Scientist: How does a small helical protein grip a surface that mixes greasy aromatic side chains with lysines and arginines? It has to cover the first kind without stranding the charges of the second. The target is a bacterial TfoX N-terminal domain-containing protein, and the binder is a 75-residue minibinder.

Target sequence: MAKFFSLTWAFEAFEDSPTFFTKRMFGGLAAYVEGKMVLVIFENPDDREYRGKVYNFDLWNGILLPLERKVHATLINDFPELINHPVLPKWLYLPMSNEYFETTIETISSLIAKNDPRFGIYPQTKTSKKLKKKK

Starting binder: SLLEKYLSEDGLNESLVDQETLQIFLDIQTEIVPREHAKDFLDFVADQIEYGEVSEEEKLQMKVFIKRFYRKVFN

Here is the predicted structure of the unmutated complex.
């Protein structure tokens, strides 16, 4: 792992947990705690175009929040700066350029540390979790 | 396109890939990436292989991921 990530302060509220670990994920850095993937850092600035649309934020420079669709409305109500990611719309995203980036991520990190059930997804396994997933 | 390049690439030594981690990523992304966005997500992965700051080990995993994810979604 040669890439340096400047946003790892986003893990500070929960990184001392004995269950905390990270893995590289498609050029980013995914954080896990309590068996859930709870945050993914991407630090790829200057990529704002996607299939002919030009966005006013970087598409892969910020924090992705792995979570289930059922919690989107409550989280967007609590944190209006969160958006559905244009490429991964089932996940919420906060671009680093957002003026509330640090404050919002610090608050979310604290909620993750308190095991707020809205954050994170469990990796699928060969066991019962996979058997529950249907179309 | 870069995606077509990596889809057609032969000779990948898939035995060098951490198969458990790869399967976890396949299962997660199959669940969260809508079919209509699948090629667009894979375009991003291809860009990371070509232009990203990723190790040779990460590149191999992503190349294998592209092939398996494409077949899983479009087969």
């Amino acid at each position: 792992m040669a890439k340096f990530f400047s946003l790892t302060w986003a893990f500070e509220a929960f990184e001392d947990s004995p269950t905390f670990f990270t893995k590289r994920m498609f050029g980013g850095l995914a954080a896990y705690v309590e068996g859930k993937m709870v945050l993914v850092i991407f630090e790829n600035p200057d990529d704002r175009e996607y299939r002919g649309k030009v966005y006013n934020f970087d598409l892969w420079n910020g924090i992705l929040l792995p979570l289930e669709r059922k919690v989107h409305a409550t989280l967007i109500n609590d944190f209006p700066e969160l958006i559905n990611h244009p490429v991964l719309p089932k996940w919420l995203y906060l671009p680093m350029s957002n003026e509330y980036f640090e404050t919002t991520i610090e608050t979310i990190s604290s909620l993750i540390a308190k095991n707020d059930p809205r954050f994170g997804i469990y990796p699928q396994t060969k066991t019962s979790k996979k058997l529950k997933k249907k179309k | 396109s870069l995606l077509e390049k990596y889809l057609s690439e032969d000779g990948l030594n898939e035995s060098l890939v951490d198969q458990e981690t790869l399967q976890i990523f396949l299962d997660i992304q199959t669940e969260i990436v809508p079919r209509e966005h699948a090629k667009d997500f894979l375009d991003f992965v291809a860009d990371q292989i070509e232009y990203g700051e990723v190790s040779e080990e990460e590149k191999l995993q992503m190349k294998v991921f592209i092939k398996r994810f494409y077949r899983k979604v479009f087969n």

Colleague: Every structure and every effect on binding here is a computational judgment of a predicted interface, with nothing measured. Each round mutates the running best and is compared with it.

Scientist: Can you tell me whether E31Y with I32Y improves affinity?

Colleague: No, predicted affinity is steady, so the start remains the running best. In binder helix 2, E31 makes a backbone hydrogen bond to target K90, and I32 rests against K90 and W91. The variant has no reliable pose, so the tyrosines' contacts are unknown.

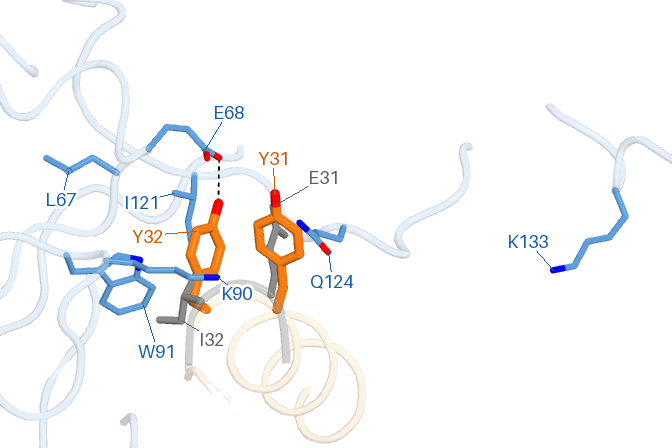
E31Y and I32Y near target E68, K90 and W91, with old side chains gray, new ones orange and target residues blue. Only one of the repeated predictions is pictured each time, with dashes for its possible hydrogen bonds; only those that persist from model to model count as bonds in the text.

Scientist: If you tried K39D, what would you anticipate?

Colleague: A predicted decline. K39, in helix 3, has no lasting contact with the target, and the variant cannot be placed with confidence, so contacts don't explain the loss.

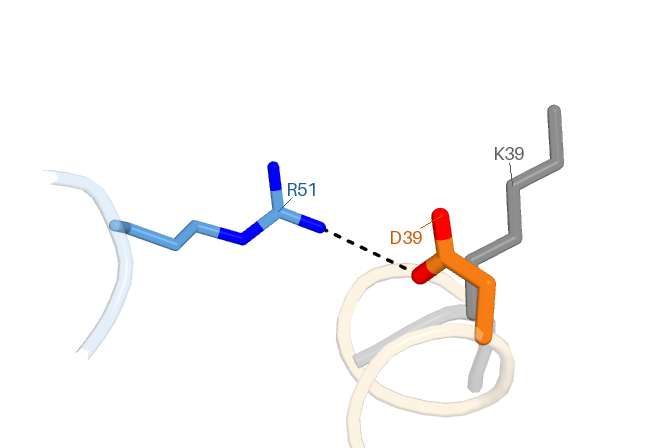
K39D with target R51.

Scientist: Is the Q29L, E31K, F44M variant stronger or weaker than the running best?

Colleague: Neither, it is modelled about on par and isn't kept. Originally Q29 lies against target F26, E31 bonds to K90 through the backbone, and F44 meets F42 and W60. Where their replacements sit is uncertain.

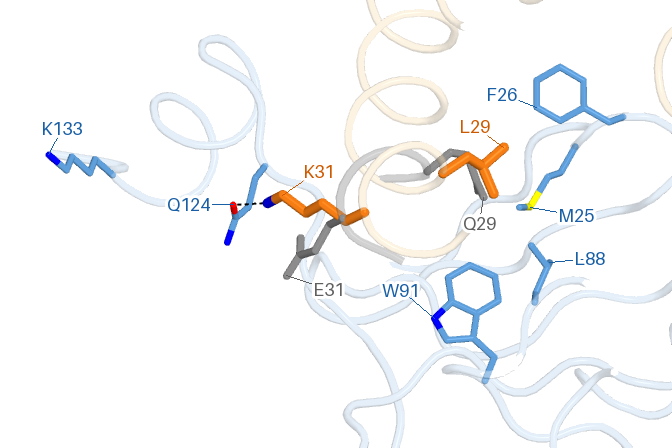
Q29L and E31K near target M25, F26 and W91.

Scientist: After D27A, does binding go down?

Colleague: Yes, in the prediction it does. D27 in helix 2 leans on target Q124. Alanine may be too short to keep that contact, though no dependable pose confirms this.

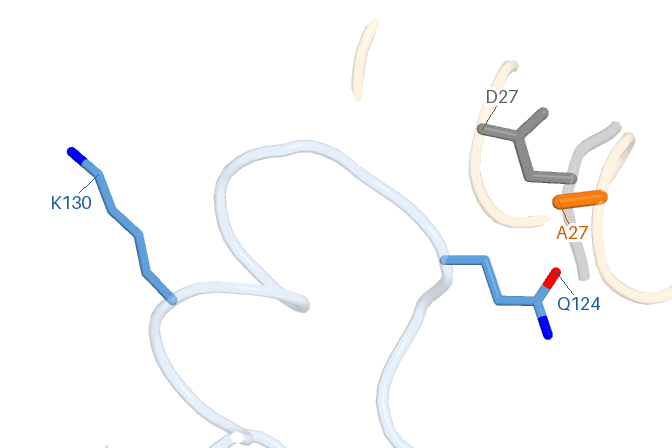
D27A with target Q124 and K130.

Scientist: Should I expect V33L with Q48W to boost binding?

Colleague: No, expect a decline. V33, in a binder loop, only grazes target L88, while Q48 in helix 3 brushes F26, G27 and N44. Larger side chains may crowd the interface, but the pose is unresolved and neither mutation can be singled out.

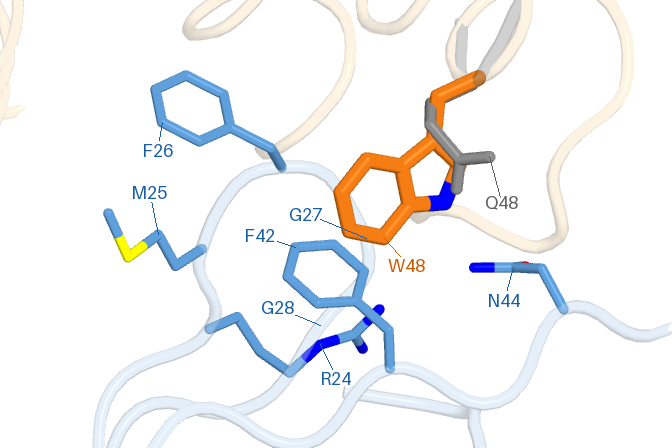
Q48W near target F26, G27 and N44, with the variant laid onto the earlier design's pose.

Scientist: Should I prioritize F25Y with I32Y?

Colleague: Yes, predicted binding rises sharply, and this becomes the running best. Binder Y25 keeps phenylalanine's packing on target M25 and F26, and now also lies against R24 and hydrogen-bonds to its backbone. Binder Y32 retains K90 and W91, adds I121, and both touches and hydrogen-bonds to E68.

Tyrosine plausibly suits both spots because its ring covers nonpolar surface while its hydroxyl reaches a polar partner, though the credit belongs to the pair. Elsewhere, binder Q48 settles against F26, and binder E31 ends up near the like charge of E68.

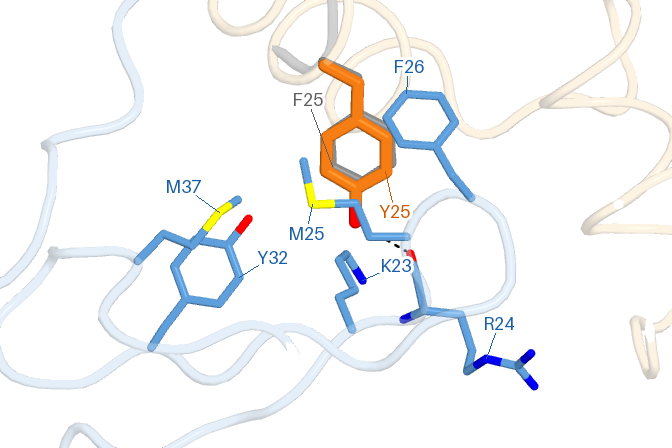
F25Y with target R24, M25 and F26.

Scientist: Does E58S improve affinity?

Colleague: No, predicted affinity drops steeply. E58 in helix 4 lies along target R24 and forms a salt bridge with it. The variant's placement is unclear, but serine has neither the charge nor the reach to do the same.

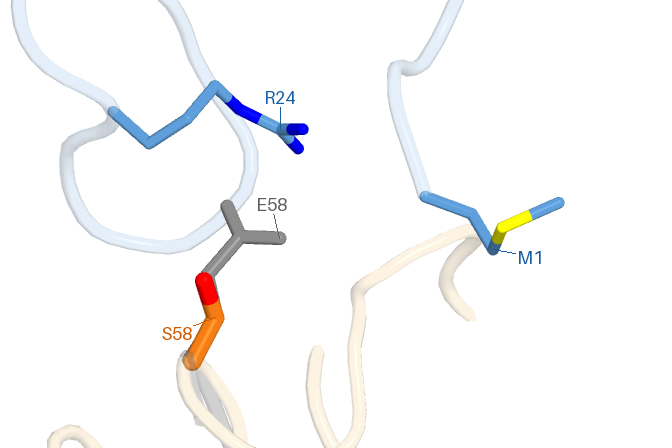
E58S with target M1 and R24, the variant laid onto the earlier design's pose.

Scientist: What would you anticipate from E58W?

Colleague: A large predicted decline, with no trustworthy pose. Tryptophan can stack on arginine, but it cannot form the salt bridge to target R24. I infer that bulk is no substitute for charge here.

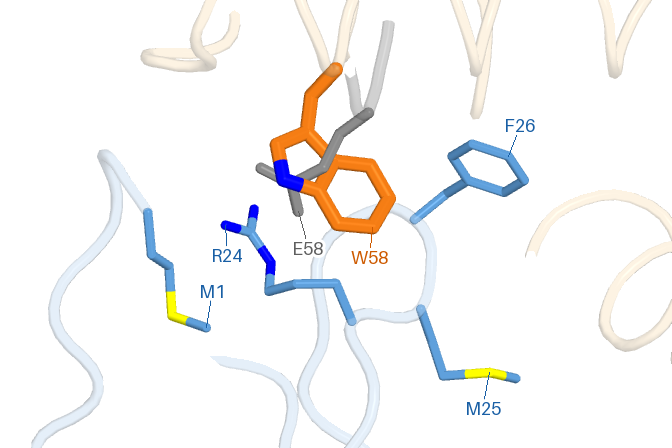
E58W near target R24, M25 and F26.

Scientist: Is the Q48E variant stronger or weaker?

Colleague: Much weaker, as modelled. Binder Q48 now rests on target F26 and hydrogen-bonds to N44. Glutamate has almost the same shape, but it loses the amide's hydrogen-bond donor and puts a charge beside an aromatic ring. Either could be costly, though the new geometry is undetermined.

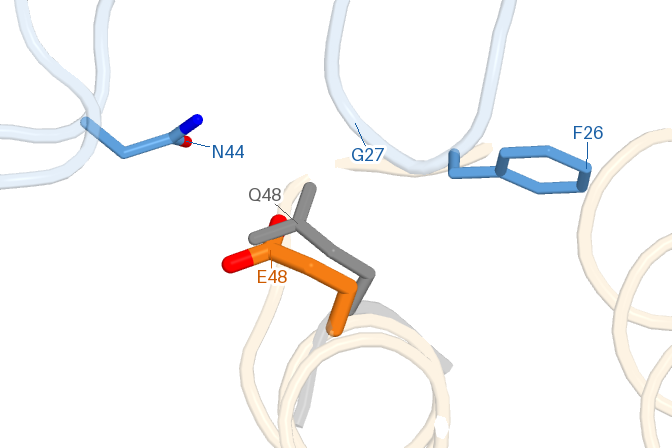
Q48E with target F26, G27 and N44.

Scientist: After Y25F, D27A and E31Y together, does binding go down?

Colleague: Yes, computed binding falls a long way. Binder F25 still meets target M25 and F26 but loses the packing and hydrogen bond with R24. A27 sits against Q124, which D27 only skims in the running best. Y31 keeps the backbone bond to K90 and removes the like charge near E68. The missing hydroxyl is a reasonable suspect, but D27A also fares badly alone.

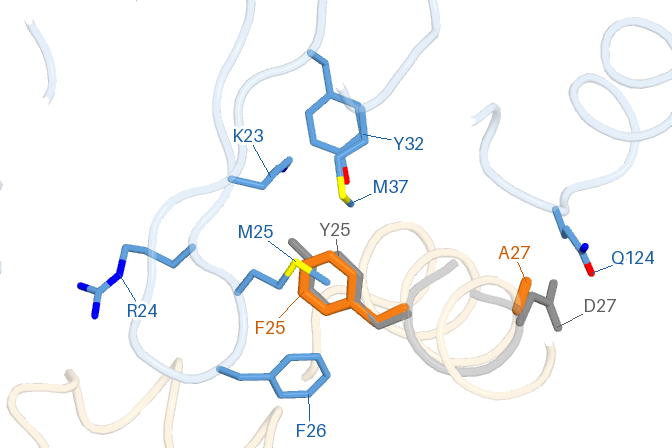
Y25F and D27A near target R24, M25, F26 and Q124.

Scientist: Should I expect a boost from D40V with E58L?

Colleague: No, expect a large decline. D40 in helix 3 touches and hydrogen-bonds to target Y50 and forms a salt bridge with R51, while E58 pairs with R24. No firm pose emerges, but these nonpolar replacements presumably leave both arginines short of a partner. D40's own share is unknown.

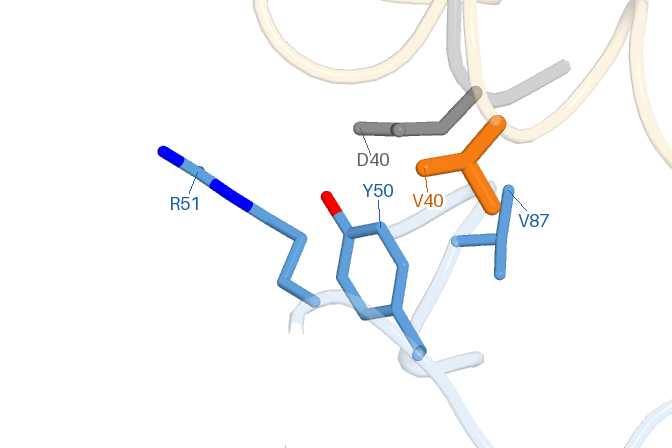
D40V with target Y50, R51 and V87.

Scientist: Should I prioritize P34D?

Colleague: Yes, predicted binding rises, and it joins the running best. In the loop between helices 2 and 3, proline sits against target P89 and K90. Aspartate trades that packing for a salt bridge with K90.

The neighbors shift too. Binder E36 gains a salt bridge to target R51, and binder E31 is no longer close to E68, while hydrogen bonds from binder Y32 to E68 and binder H37 to Y50 disappear. Better charge pairing overall may explain the gain.

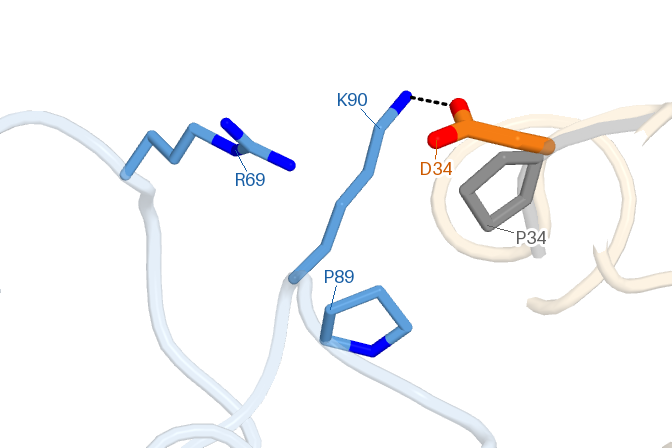
P34D with target P89 and K90.

Scientist: Does D47R improve affinity?

Colleague: No, predicted affinity holds level, so it isn't carried forward. Binder D47 in helix 3 has no consistent contact, whereas the arginine forms a salt bridge with the target's own D47. Perhaps water competes well enough to cancel the benefit.

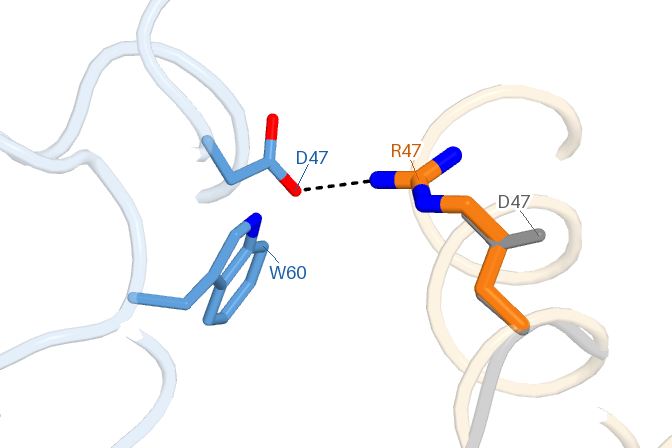
D47R in the binder with target D47 and W60.

Scientist: If you tried E36M with E58R, what would happen?

Colleague: A steep predicted decline, without a credible pose. Binder E36 has a backbone hydrogen bond and a salt bridge to target R51, and methionine cannot keep the latter. E58R would put a positive charge beside target R24. The effects can't be separated, but every variant lacking E58 fares badly.

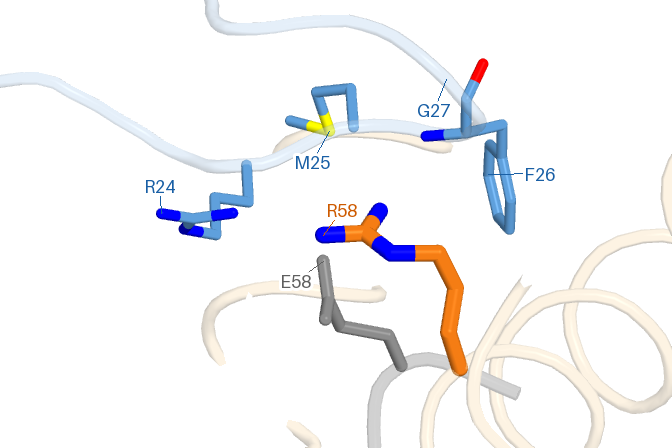
E58R near target R24, M25 and F26.

Scientist: Is the I24E, Q29F, E31R variant stronger or weaker?

Colleague: Stronger in the prediction, and all three helix 2 mutations enter the running best. Binder I24 touches target P123. E24 keeps that contact, adds a salt bridge to K23, and touches and hydrogen-bonds to the target's Y32. F29 extends glutamine's contact with target F26 to M25 and W91. R31 swaps the backbone bond with K90 for hydrogen bonds to the backbone of target Y122 and P123.

Binder T21 also regains a hydrogen bond to K23, and binder Y32 again bonds and packs with E68. Each new side chain seems matched to its surroundings, but none is tested alone.

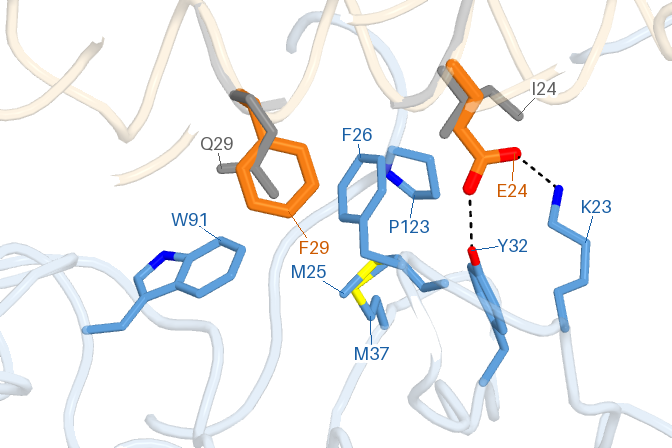
I24E and Q29F near target K23, M25, F26, Y32, W91 and P123.

Scientist: After Y25A with F41V, does binding go down?

Colleague: Yes, it is predicted to fall. Binder A25 keeps only target F26, losing M25 and the bond to R24's backbone. In helix 3, V41 retains target L88 but lets go of F26. Binder F29 also loses M25 and W91, which suggests these rings support one another in covering the nonpolar patch.

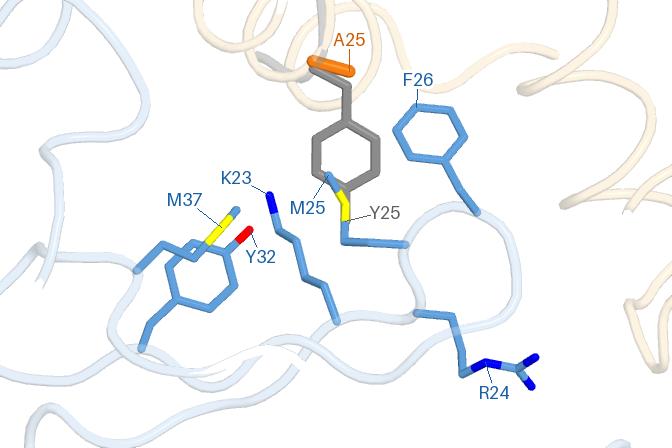
Y25A with target R24, M25 and F26.

Scientist: Should I expect E20D with E36K to boost binding?

Colleague: No, expect essentially no change, and the running best stands. Position 20 in helix 2 makes no stable contact either way. Binder K36 keeps the backbone bond to target R51 but loses the salt bridge. Binder R31 and D34 pick up contacts with K90, and binder H37 leaves V87 while bonding to Y50. Those shifts may compensate, so E36's charge looks dispensable.

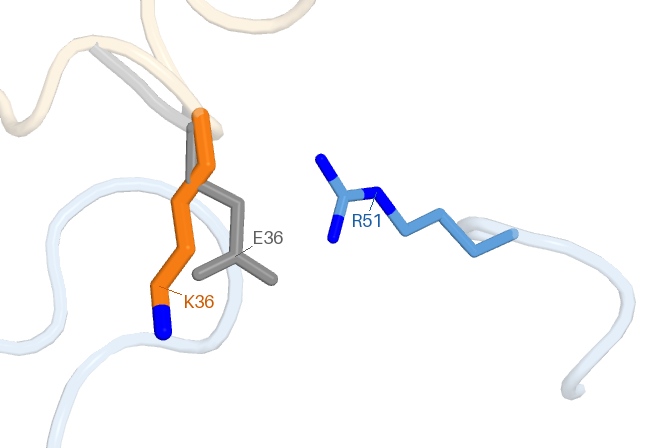
E36K with target R51.

Scientist: Which design comes out best overall?

Colleague: The one carrying I24E, F25Y, Q29F, E31R, I32Y and P34D. It is predicted to bind far better than the start, with a confidently modelled interface, although D34's salt bridge is not a steady part of it.

Its sequence is: SLLEKYLSEDGLNESLVDQETLQEYLDIFTRYVDREHAKDFLDFVADQIEYGEVSEEEKLQMKVFIKRFYRKVFN

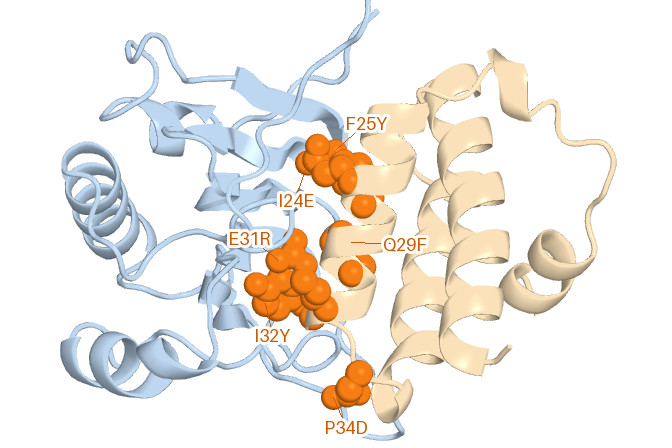
The whole final complex, with the target pale blue, the binder pale orange and side chains that differ from the start as orange spheres.

Scientist: So what does this target want from a binder?

Colleague: The predictions favor a nonpolar core with well-placed polar partners around it. Binder Y25, F29, F41, V45, M62 and F65 surround target F26, while I28 and Y32 cover W91 and I121, and F44 meets F42 and W60. Tyrosines at binder positions 25 and 32 supply both packing and hydrogen bonds.

The clearest single preferences are glutamate at binder position 58, facing target R24, and neutral glutamine at 48, beside F26 and N44. Aspartate is favored at 34. With less direct evidence, the predictions also favor acids at 24 and 40 for target K23 and R51, and arginine at 31 to reach the target backbone.

Avoid replacing binder E58, making position 48 acidic, or shrinking the rings at 25 and 41 together. D27A and K39D look unfavorable too, and an extra salt bridge, as at position 47, need not improve predicted binding.